# Substitutions in a minibinder against a TfoX domain protein

The target is a TfoX N-terminal domain-containing protein from Actinomycetota.

Target sequence: MDDPKAHYDEIADELVAENPEVQLGQMMGMPCIKAGGKMIAGIWEEEMVFKLPDEAVREQALALAGAHLFAPGKRGRAFKEWVQVPAAHMSEWPRFADEAVRLRSI

Starting binder: SEILDELRELLIELYFELMEAEDEGDEEIMRDIVRIMEDLLEIAEAVGFDEELVRRFRELLRKAKRGEPVDPEEVVELLNEIYRELERRMRRRR

The predicted pose of the binder on its target:
């Protein structure tokens, strides 16, 4: 469990096995998880990124030390529904992956 | 390789801007998209990307400037093709 990418792969495989609408892919070399053809999670610089449209769930993820809104570019533009969660909290990744799938259905 | 890393980050940022525009397209988001695409095009031309890819990217930029609808799947496919060209160039510099 000490390799963030391996943990991501395990979570991604479980989501595919449990959810017919979930597919794996890559976006410009960024490994990602899609539901209904739209990205809902991925891994960036060994940290998972989750689309969490629900404010309450998003606040729970942001409360984890080091978590922040996803801002991949040098301009610092943050994407308000996307939370990047550090590998230090990888035990929480499965929960937020499940939430990302659930919230996509709503 | 720093310039190529910057291109990859711009491609990722553009993808996320396009997803946000699809959900909540407004003038500020569209202006950001245009600025990112202009930066990408400038770098792609300077490093000499394939002319067909550059032409297709210019058409996408023109549509974005006019606010014309664009199929997200087609946009993602073009961005992935640009990424593959970028990746190939990164390997050749060894």
């Amino acid at each position: 469990m000490d390799d963030p990418k391996a943990h991501y792969d395990e979570i991604a495989d479980e989501l595919v096995a449990e959810n017919p609408e979930v597919q794996l892919g890559q976006m410009m070399g960024m490994p990602c998880i899609k539901a209904g053809g739209k990205m809902i999670a991925g891994i960036w610089e060994e940290e998972m990124v989750f689309k969490l449209p629900d404010e309450a769930v998003r606040e729970q993820a942001l409360a984890l030390a080091g978590a922040h809104l996803f801002a991949p570019g040098k301009r610092g533009r943050a994407f308000k529904e996307w939370v990047q969660v550090p590998a230090a909290h990888m035990s929480e990744w499965p929960r937020f992956a499940d939430e990302a799938v659930r919230l996509r259905s709503i | 390789s720093e310039i190529l890393d910057e291109l990859r980050e711009l491609l990722i940022e553009l993808y996320f801007e396009l997803m946000e525009a699809e959900d909540e397209g407004d003038e500020e988001i569209m202006r950001d998209i245009v600025r990112i695409m202009e930066d990408l095009l400038e770098i792609a031309e300077a490093v000499g990307f394939d002319e067909e890819l550059v032409r297709r990217f210019r058409e996408l930029l023109r549509k974005a400037k006019r606010g014309e609808p664009v199929d997200p799947e087609e946009v993602v496919e073009l961005l992935n093709e640009i990424y593959r060209e970028l990746e190939r160039r990164m390997r050749r510099r060894r």

Every gain, loss or lack of change described here, like every structure, is computed rather than measured.

## Leucine 11 to valine and phenylalanine 16 to histidine

Problem: How do these two substitutions in the binder's first helix affect the starting design?

Solution: The mutant is strongly disfavored by the calculation, and the starting design remains the parent. Originally, Leu11 rests against target Met28, and Phe16 sits among target Met39, Phe70, Phe79 and Trp82. Smaller or more polar side chains probably suit these oily surfaces less well, but the mutant cannot be placed reliably, so its contacts are unknown.

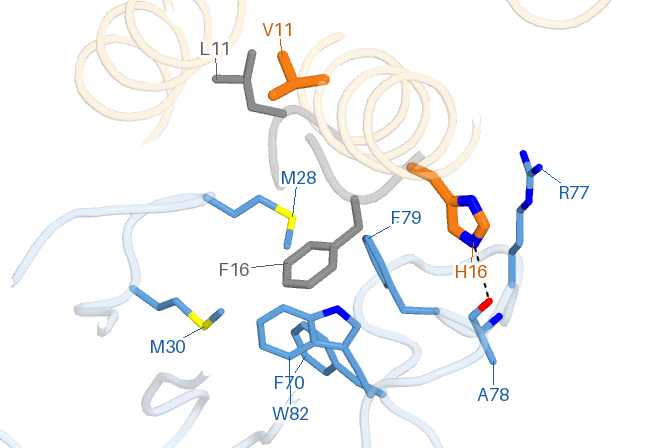
Leucine 11 to valine and phenylalanine 16 to histidine near target Met28, Phe70 and Phe79, with old side chains gray, new ones orange and target residues blue. Only one of the repeated predictions is pictured each time, with dashes for its possible hydrogen bonds; a bond that most other predictions lack is treated as absent in the text.

## Glutamate 20 to isoleucine and glutamate 22 to leucine

Problem: What happens when two acidic residues in helix 1 become hydrophobic?

Solution: Predicted affinity is lower, so the parent stays. Glu20 and Glu22 form salt bridges with target Arg77 and Lys38, respectively. Ile20 instead meets target Phe79, while Leu22 finds no lasting partner. The new packing apparently fails to repay the lost charge pairs.

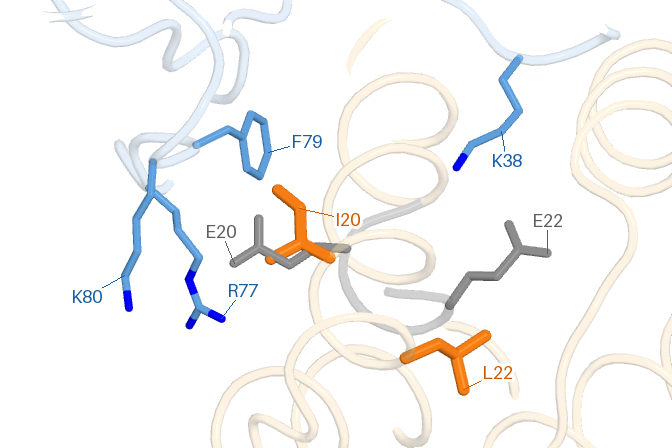
Glutamate 20 to isoleucine and glutamate 22 to leucine, with target Lys38, Arg77 and Phe79.

## Valine 47 to lysine and asparagine 80 to glutamate

Problem: What comes of adding charges to helices 2 and 4?

Solution: The pair is predicted to be advantageous, and this mutant becomes the parent. Asn80 only grazes target Met27 and Met28, whereas Glu80 lies against Met28 and hydrogen bonds to its backbone. Binder position 47 makes no stable target contact in either form. Glu80 is thus the likelier contributor, although neither substitution is tested alone.

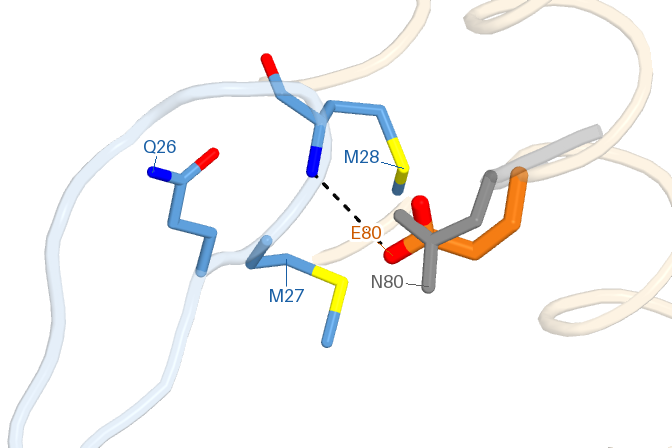
Asparagine 80 to glutamate, with target Gln26, Met27 and Met28.

## Isoleucine 12 to threonine and glutamate 13 to threonine

Problem: How does helix 1 fare with two adjacent threonines?

Solution: They are computed to be unfavorable and are dropped. Ile12 spans target Met28, Met30, Trp44 and Pro72, but the smaller, polar Thr12 reaches only the last two. Thr13 hydrogen bonds to the backbone of target Gly73, giving up a salt bridge to target Arg75 and contact with Phe79. Reduced hydrophobic coverage and threonine's modest helix propensity may both matter.

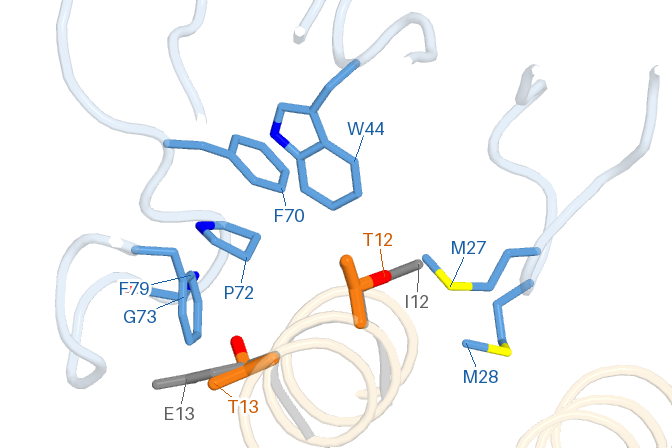
Isoleucine 12 and glutamate 13 to threonine, with target Met28, Trp44, Pro72 and Gly73.

## Tyrosine 15 to leucine

Problem: Does it matter whether this helix 1 position is aromatic?

Solution: Predicted affinity is higher with leucine, which is carried forward. Tyr15 contacts target Met27, Met28 and Met39. Leu15 keeps the first two, while binder Met19 moves from target Trp82 to Met39 and binder Ile12 gains target Phe70. The smaller side chain may let its neighbors settle more snugly, even though binder Arg8 loses its hydrogen bond to the target Met28 backbone.

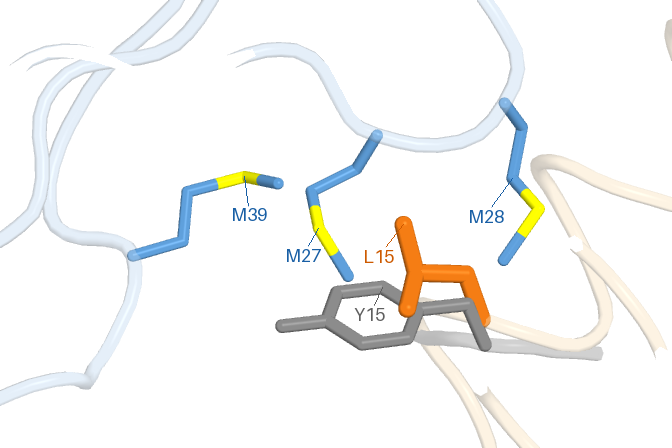
Tyrosine 15 to leucine, with target Met27, Met28 and Met39.

## Arginine 8 to histidine and aspartate 23 to glutamate

Problem: What follows from changing both ends of the binding face of helix 1?

Solution: This mutant is favored by the calculation and becomes the parent. His8 keeps arginine's contact with target Trp44 and restores the hydrogen bond to the target Met28 backbone. Glu23, like aspartate, pairs with target Lys51 while lying near the like-charged Glu81. The restored bond is a plausible cause, but the two effects cannot be separated.

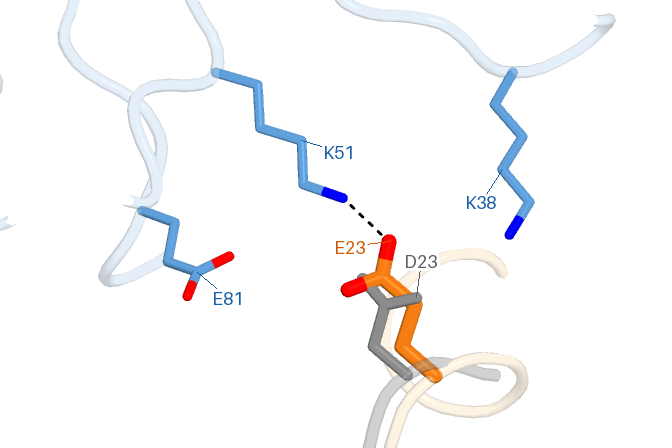
Aspartate 23 to glutamate, with target Lys38, Lys51 and Glu81.

## Aspartate 32 to tyrosine and isoleucine 36 to glutamine

Problem: How does the design respond to these substitutions in helix 2?

Solution: They are predicted to be damaging and are not kept. Asp32 brushes target Arg77, while Tyr32 has no persistent partner. Binder position 36 only skims target Arg75 before and after. These marginal contacts do not explain the loss, particularly as binder Glu13 and Glu17 gain salt bridges to that arginine.

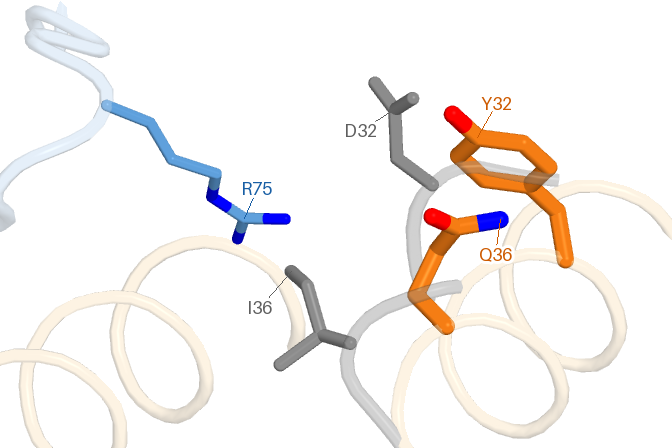
Aspartate 32 to tyrosine and isoleucine 36 to glutamine near target Arg75, with the old binder overlaid on the new pose.

## Glutamate 9 to arginine and arginine 35 to glutamate

Problem: What does reversing one charge in each of helices 1 and 2 do?

Solution: Predicted affinity is about the same, and the parent is retained. Arg9 turns a like-charge encounter with target Glu45 into a salt bridge. Glu35 makes a backbone hydrogen bond with target Arg75, which Arg35 hardly reaches. Binder Glu13 also trades target Phe79 for Arg75. Such polar gains may be worth little when water competes for the same groups.

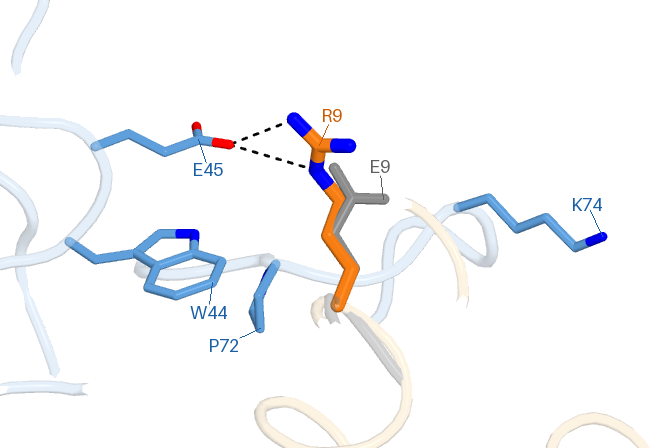
Glutamate 9 to arginine, with target Trp44, Glu45, Pro72 and Lys74.

## Phenylalanine 16 to histidine and arginine 35 to glutamate

Problem: What if the helix 2 reversal accompanies a histidine in helix 1?

Solution: Predicted affinity is far lower, and the mutant is discarded. Phe16 nestles among target Met30, Met39, Phe70, Phe79 and Trp82. His16 lies instead against target Arg77, Ala78 and Phe79, and Glu35 has no stable contact. The binder shifts, and its His8 loses both partners. Since both His16 mutants fare badly, the hydrophobic pocket probably suits a polar ring poorly.

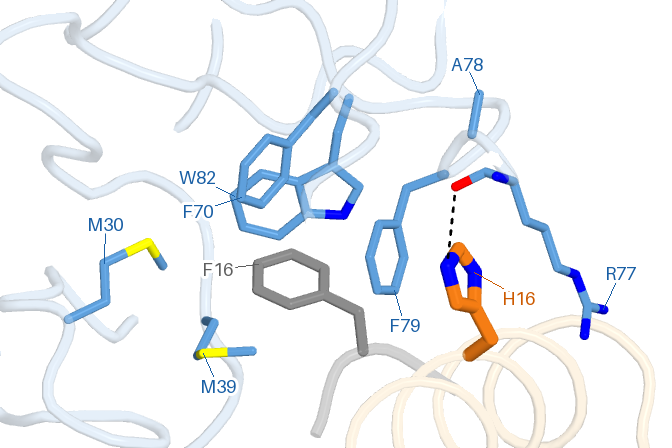
Phenylalanine 16 to histidine, with target Met39, Phe70, Arg77, Ala78 and Phe79.

## Leucine 10 to aspartate and leucine 79 to serine

Problem: What is the effect of making two leucines, in helices 1 and 4, polar?

Solution: The pair is predicted to be tolerated, with no clear change, so the parent stands. Neither Leu10 nor Asp10 holds on to the target. Ser79 preserves leucine's contact with target Met28, which binder Leu11 now also touches. Continued coverage of that methionine may account for the even result.

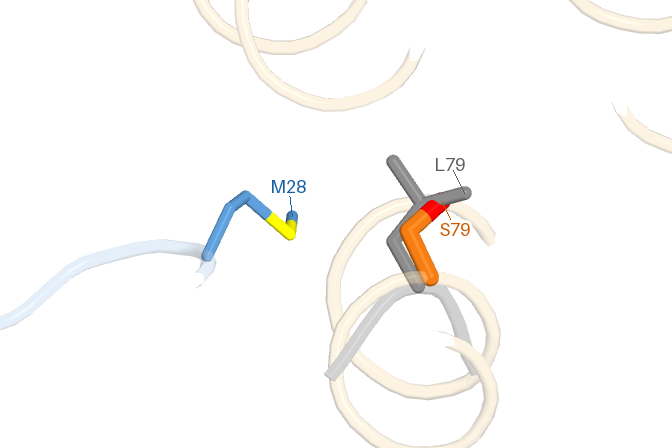
Leucine 79 to serine, with target Met28.

## Leucine 10 to aspartate and glutamate 42 to alanine

Problem: How does the same aspartate fare alongside an alanine in helix 2?

Solution: This combination is computed to be highly unfavorable and is set aside. Neither position engages the target consistently, before or after, so direct contacts offer no explanation. An effect on the binder's own fold is possible.

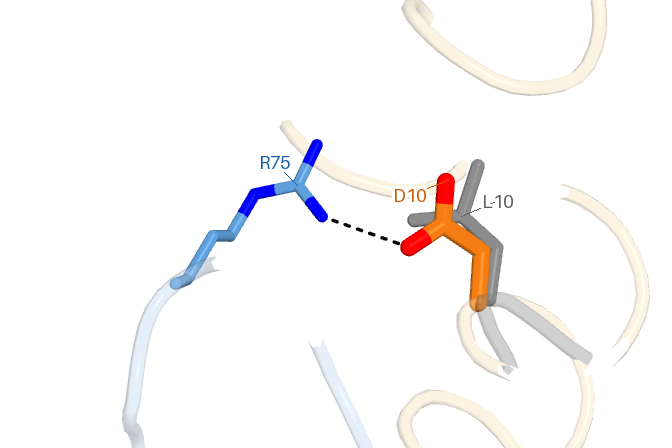
Leucine 10 to aspartate, with target Arg75.

## Phenylalanine 16 to serine and valine 76 to phenylalanine

Problem: What results from removing a ring from helix 1 and adding one to helix 4?

Solution: The calculation strongly disfavors the mutant, leaving the parent in place. Phe16 fills the target's hydrophobic pocket, while Val76 lightly touches target Met27 and Met28. No dependable arrangement of the mutant complex emerges, but serine is presumably too small and polar to replace the ring.

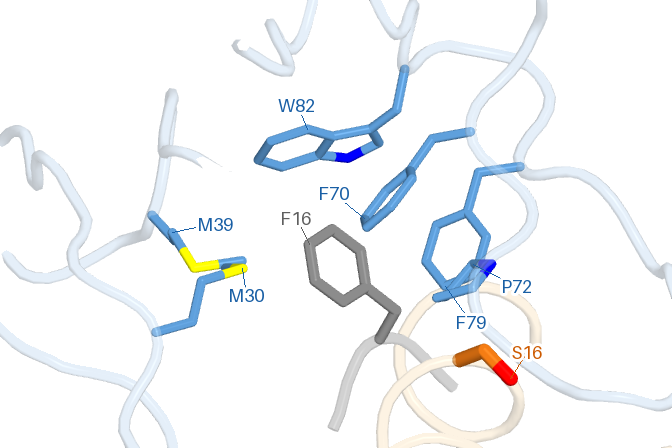
Phenylalanine 16 to serine, with target Met30, Met39, Phe70, Phe79 and Trp82.

## Leucine 10 to aspartate

Problem: What does this helix 1 substitution do alone?

Solution: It is predicted to be severely damaging, and leucine stays. Leu10 has no regular target partner, and Asp10 merely grazes target Lys74, which explains little. Aspartate may destabilize the helix or its packing within the binder. Any such cost must depend on context, because the mutant that also carries Ser79 is tolerated.

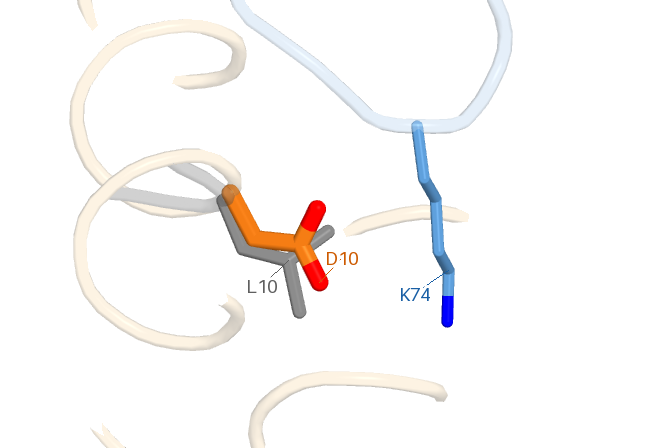
Leucine 10 to aspartate, with target Lys74.

## Glutamate 13 to glutamine and phenylalanine 16 to tryptophan

Problem: How do a neutral amide and a larger ring perform in helix 1?

Solution: Predicted affinity is lower, and neither is adopted. Trp16 meets the same five target residues as Phe16, so its extra bulk brings no new partner. Gln13 leaves target Phe79 for Pro72 and Gly76, hydrogen bonding to the proline's backbone. Either substitution could be responsible.

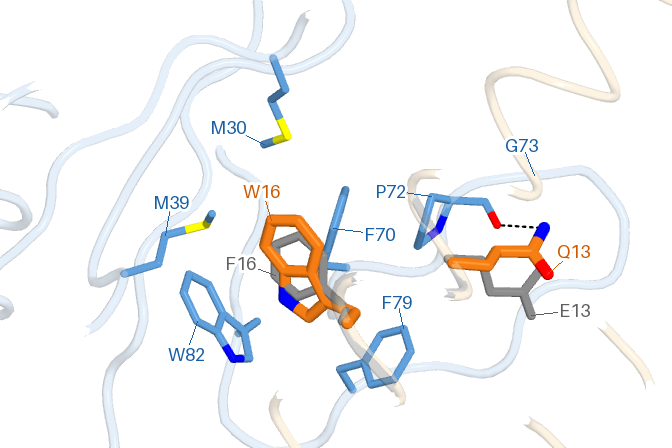
Glutamate 13 to glutamine and phenylalanine 16 to tryptophan, with target Phe70, Pro72, Phe79 and Trp82.

## Phenylalanine 16 to tryptophan and leucine 79 to isoleucine

Problem: What if tryptophan comes with a conservative substitution in helix 4?

Solution: The mutant is disfavored by the calculation and is not retained. Trp16 keeps the pocket contacts, and Ile79 still touches target Met28. Binder Glu20 loses its salt bridge to target Arg77, while binder Glu22 gains one to target Lys38. The larger ring may nudge helix 1 out of its preferred fit.

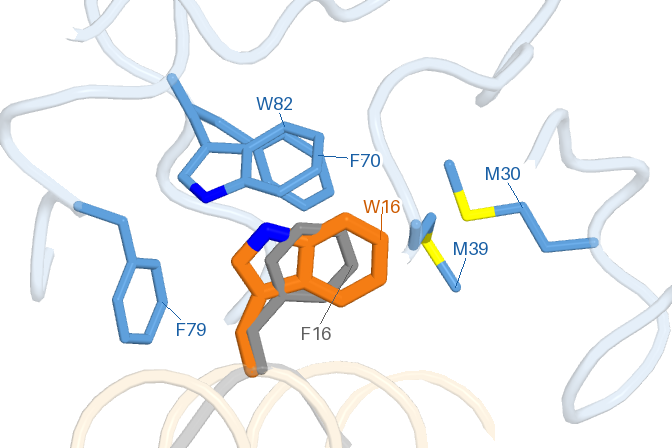
Phenylalanine 16 to tryptophan, with target Met30, Met39, Phe70, Phe79 and Trp82.

## Histidine 8 to asparagine and phenylalanine 16 to tryptophan

Problem: How does tryptophan combine with a small amide earlier in helix 1?

Solution: Predicted affinity is much lower, so the parent is unchanged. Trp16 again occupies the pocket, but Asn8 keeps neither histidine's hydrogen bond to target Met28 nor its contact with target Trp44. Binder Ile12 and Glu80 also lose packing against target Met30 and Met28, respectively. Loosening around these methionines may add to any cost of tryptophan.

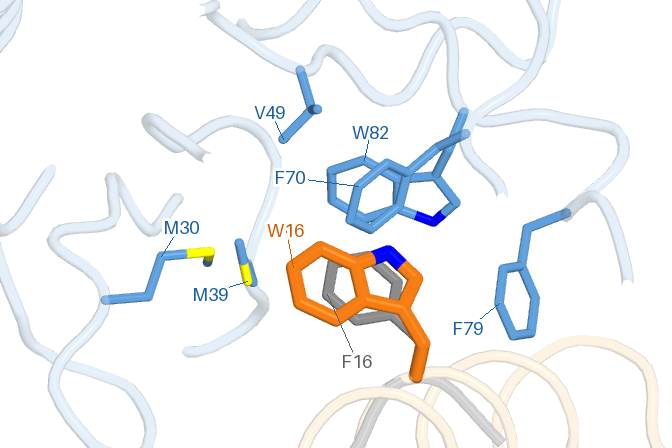
Phenylalanine 16 to tryptophan, with target Met30, Met39, Val49, Phe70 and Trp82.

## Phenylalanine 16 to tryptophan and glutamate 23 to tyrosine

Problem: What happens with two large aromatic residues in helix 1?

Solution: The pair is computed to be very unfavorable and is rejected. Trp16 retains the pocket partners, while Tyr23 replaces the salt bridge to target Lys51 with a hydrogen bond. Binder Glu20 also loses its bridge to target Arg77. These basic target residues seem to prefer charged partners, although tryptophan's share of the loss is unknown.

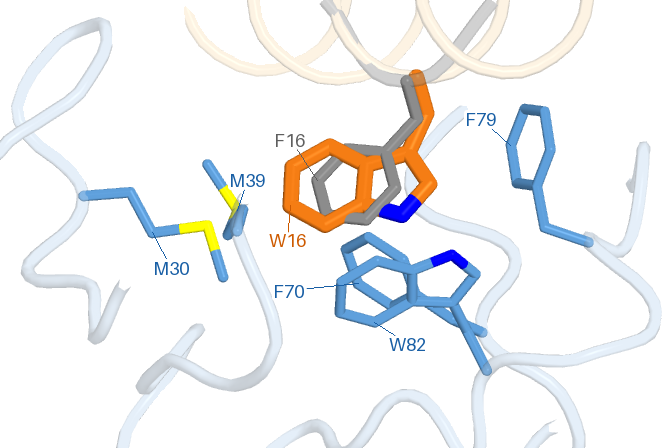
Phenylalanine 16 to tryptophan among target Met30, Met39, Phe70, Phe79 and Trp82.

## Glutamate 17 to aspartate and glutamate 80 to tyrosine

Problem: What comes of shortening an acid in helix 1 and making one in helix 4 aromatic?

Solution: Together they are predicted to be highly damaging, and the parent is kept. Asp17 preserves both the salt bridge to target Arg77 and the contact with target Phe79. Tyr80, however, scarcely reaches target Met28, losing glutamate's packing and backbone hydrogen bond. That makes binder position 80 the more probable cause.

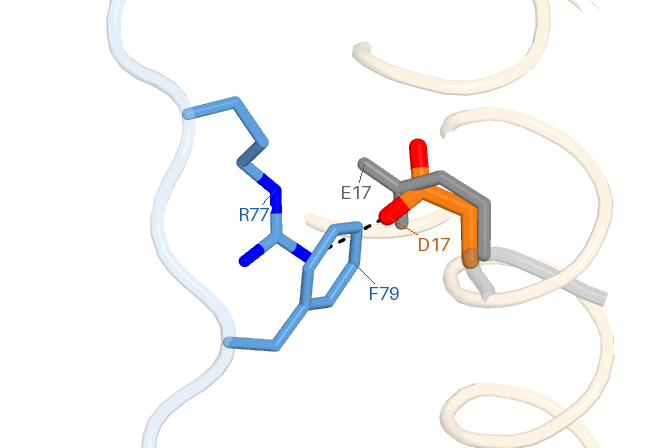
Glutamate 17 to aspartate, with target Arg77 and Phe79.

## The final design and what the target prefers

The best design carries five substitutions: arginine 8 to histidine, tyrosine 15 to leucine, aspartate 23 to glutamate, valine 47 to lysine and asparagine 80 to glutamate. Its predicted affinity is far higher than the starting binder's, and its interface is modelled with confidence.

Final binder: SEILDELHELLIELLFELMEAEEEGDEEIMRDIVRIMEDLLEIAEAKGFDEELVRRFRELLRKAKRGEPVDPEEVVELLEEIYRELERRMRRRR

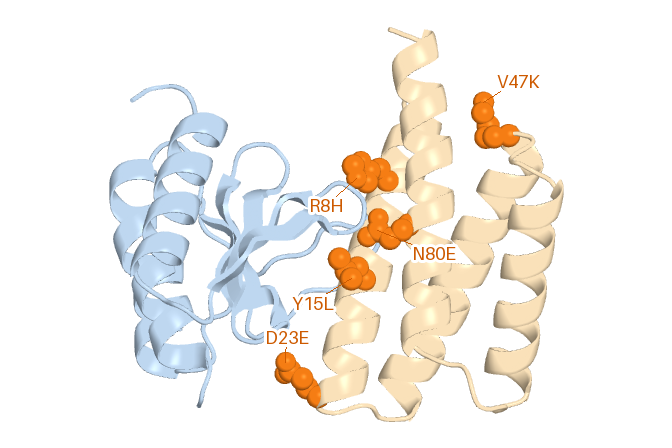
The final complex, with the target pale blue, the binder pale orange and side chains that differ from the start as orange spheres.

The predictions favor a hydrophobic face on binder helix 1. Phe16 fills the target's pocket of methionines and aromatic rings, flanked by Ile12 and Met19, with leucine preferred to tyrosine at position 15. They also favor designs in which binder His8 and Glu80 hydrogen bond to the backbone of target Met28, while binder Leu79 and Tyr83 help cover that residue. Around this core, the favored designs pair binder Glu17 and Glu20 with target Arg77, and binder Glu23 with target Lys51.

On the binder, the predictions argue against histidine, serine or tryptophan at position 16, threonines at 12 and 13, hydrophobic replacements for the acids at 20, 22 and 23, and asparagine at 8 or tyrosine at 80, although all of that evidence comes from paired substitutions. Aspartate at position 10 is also risky, despite having almost no contact with the target.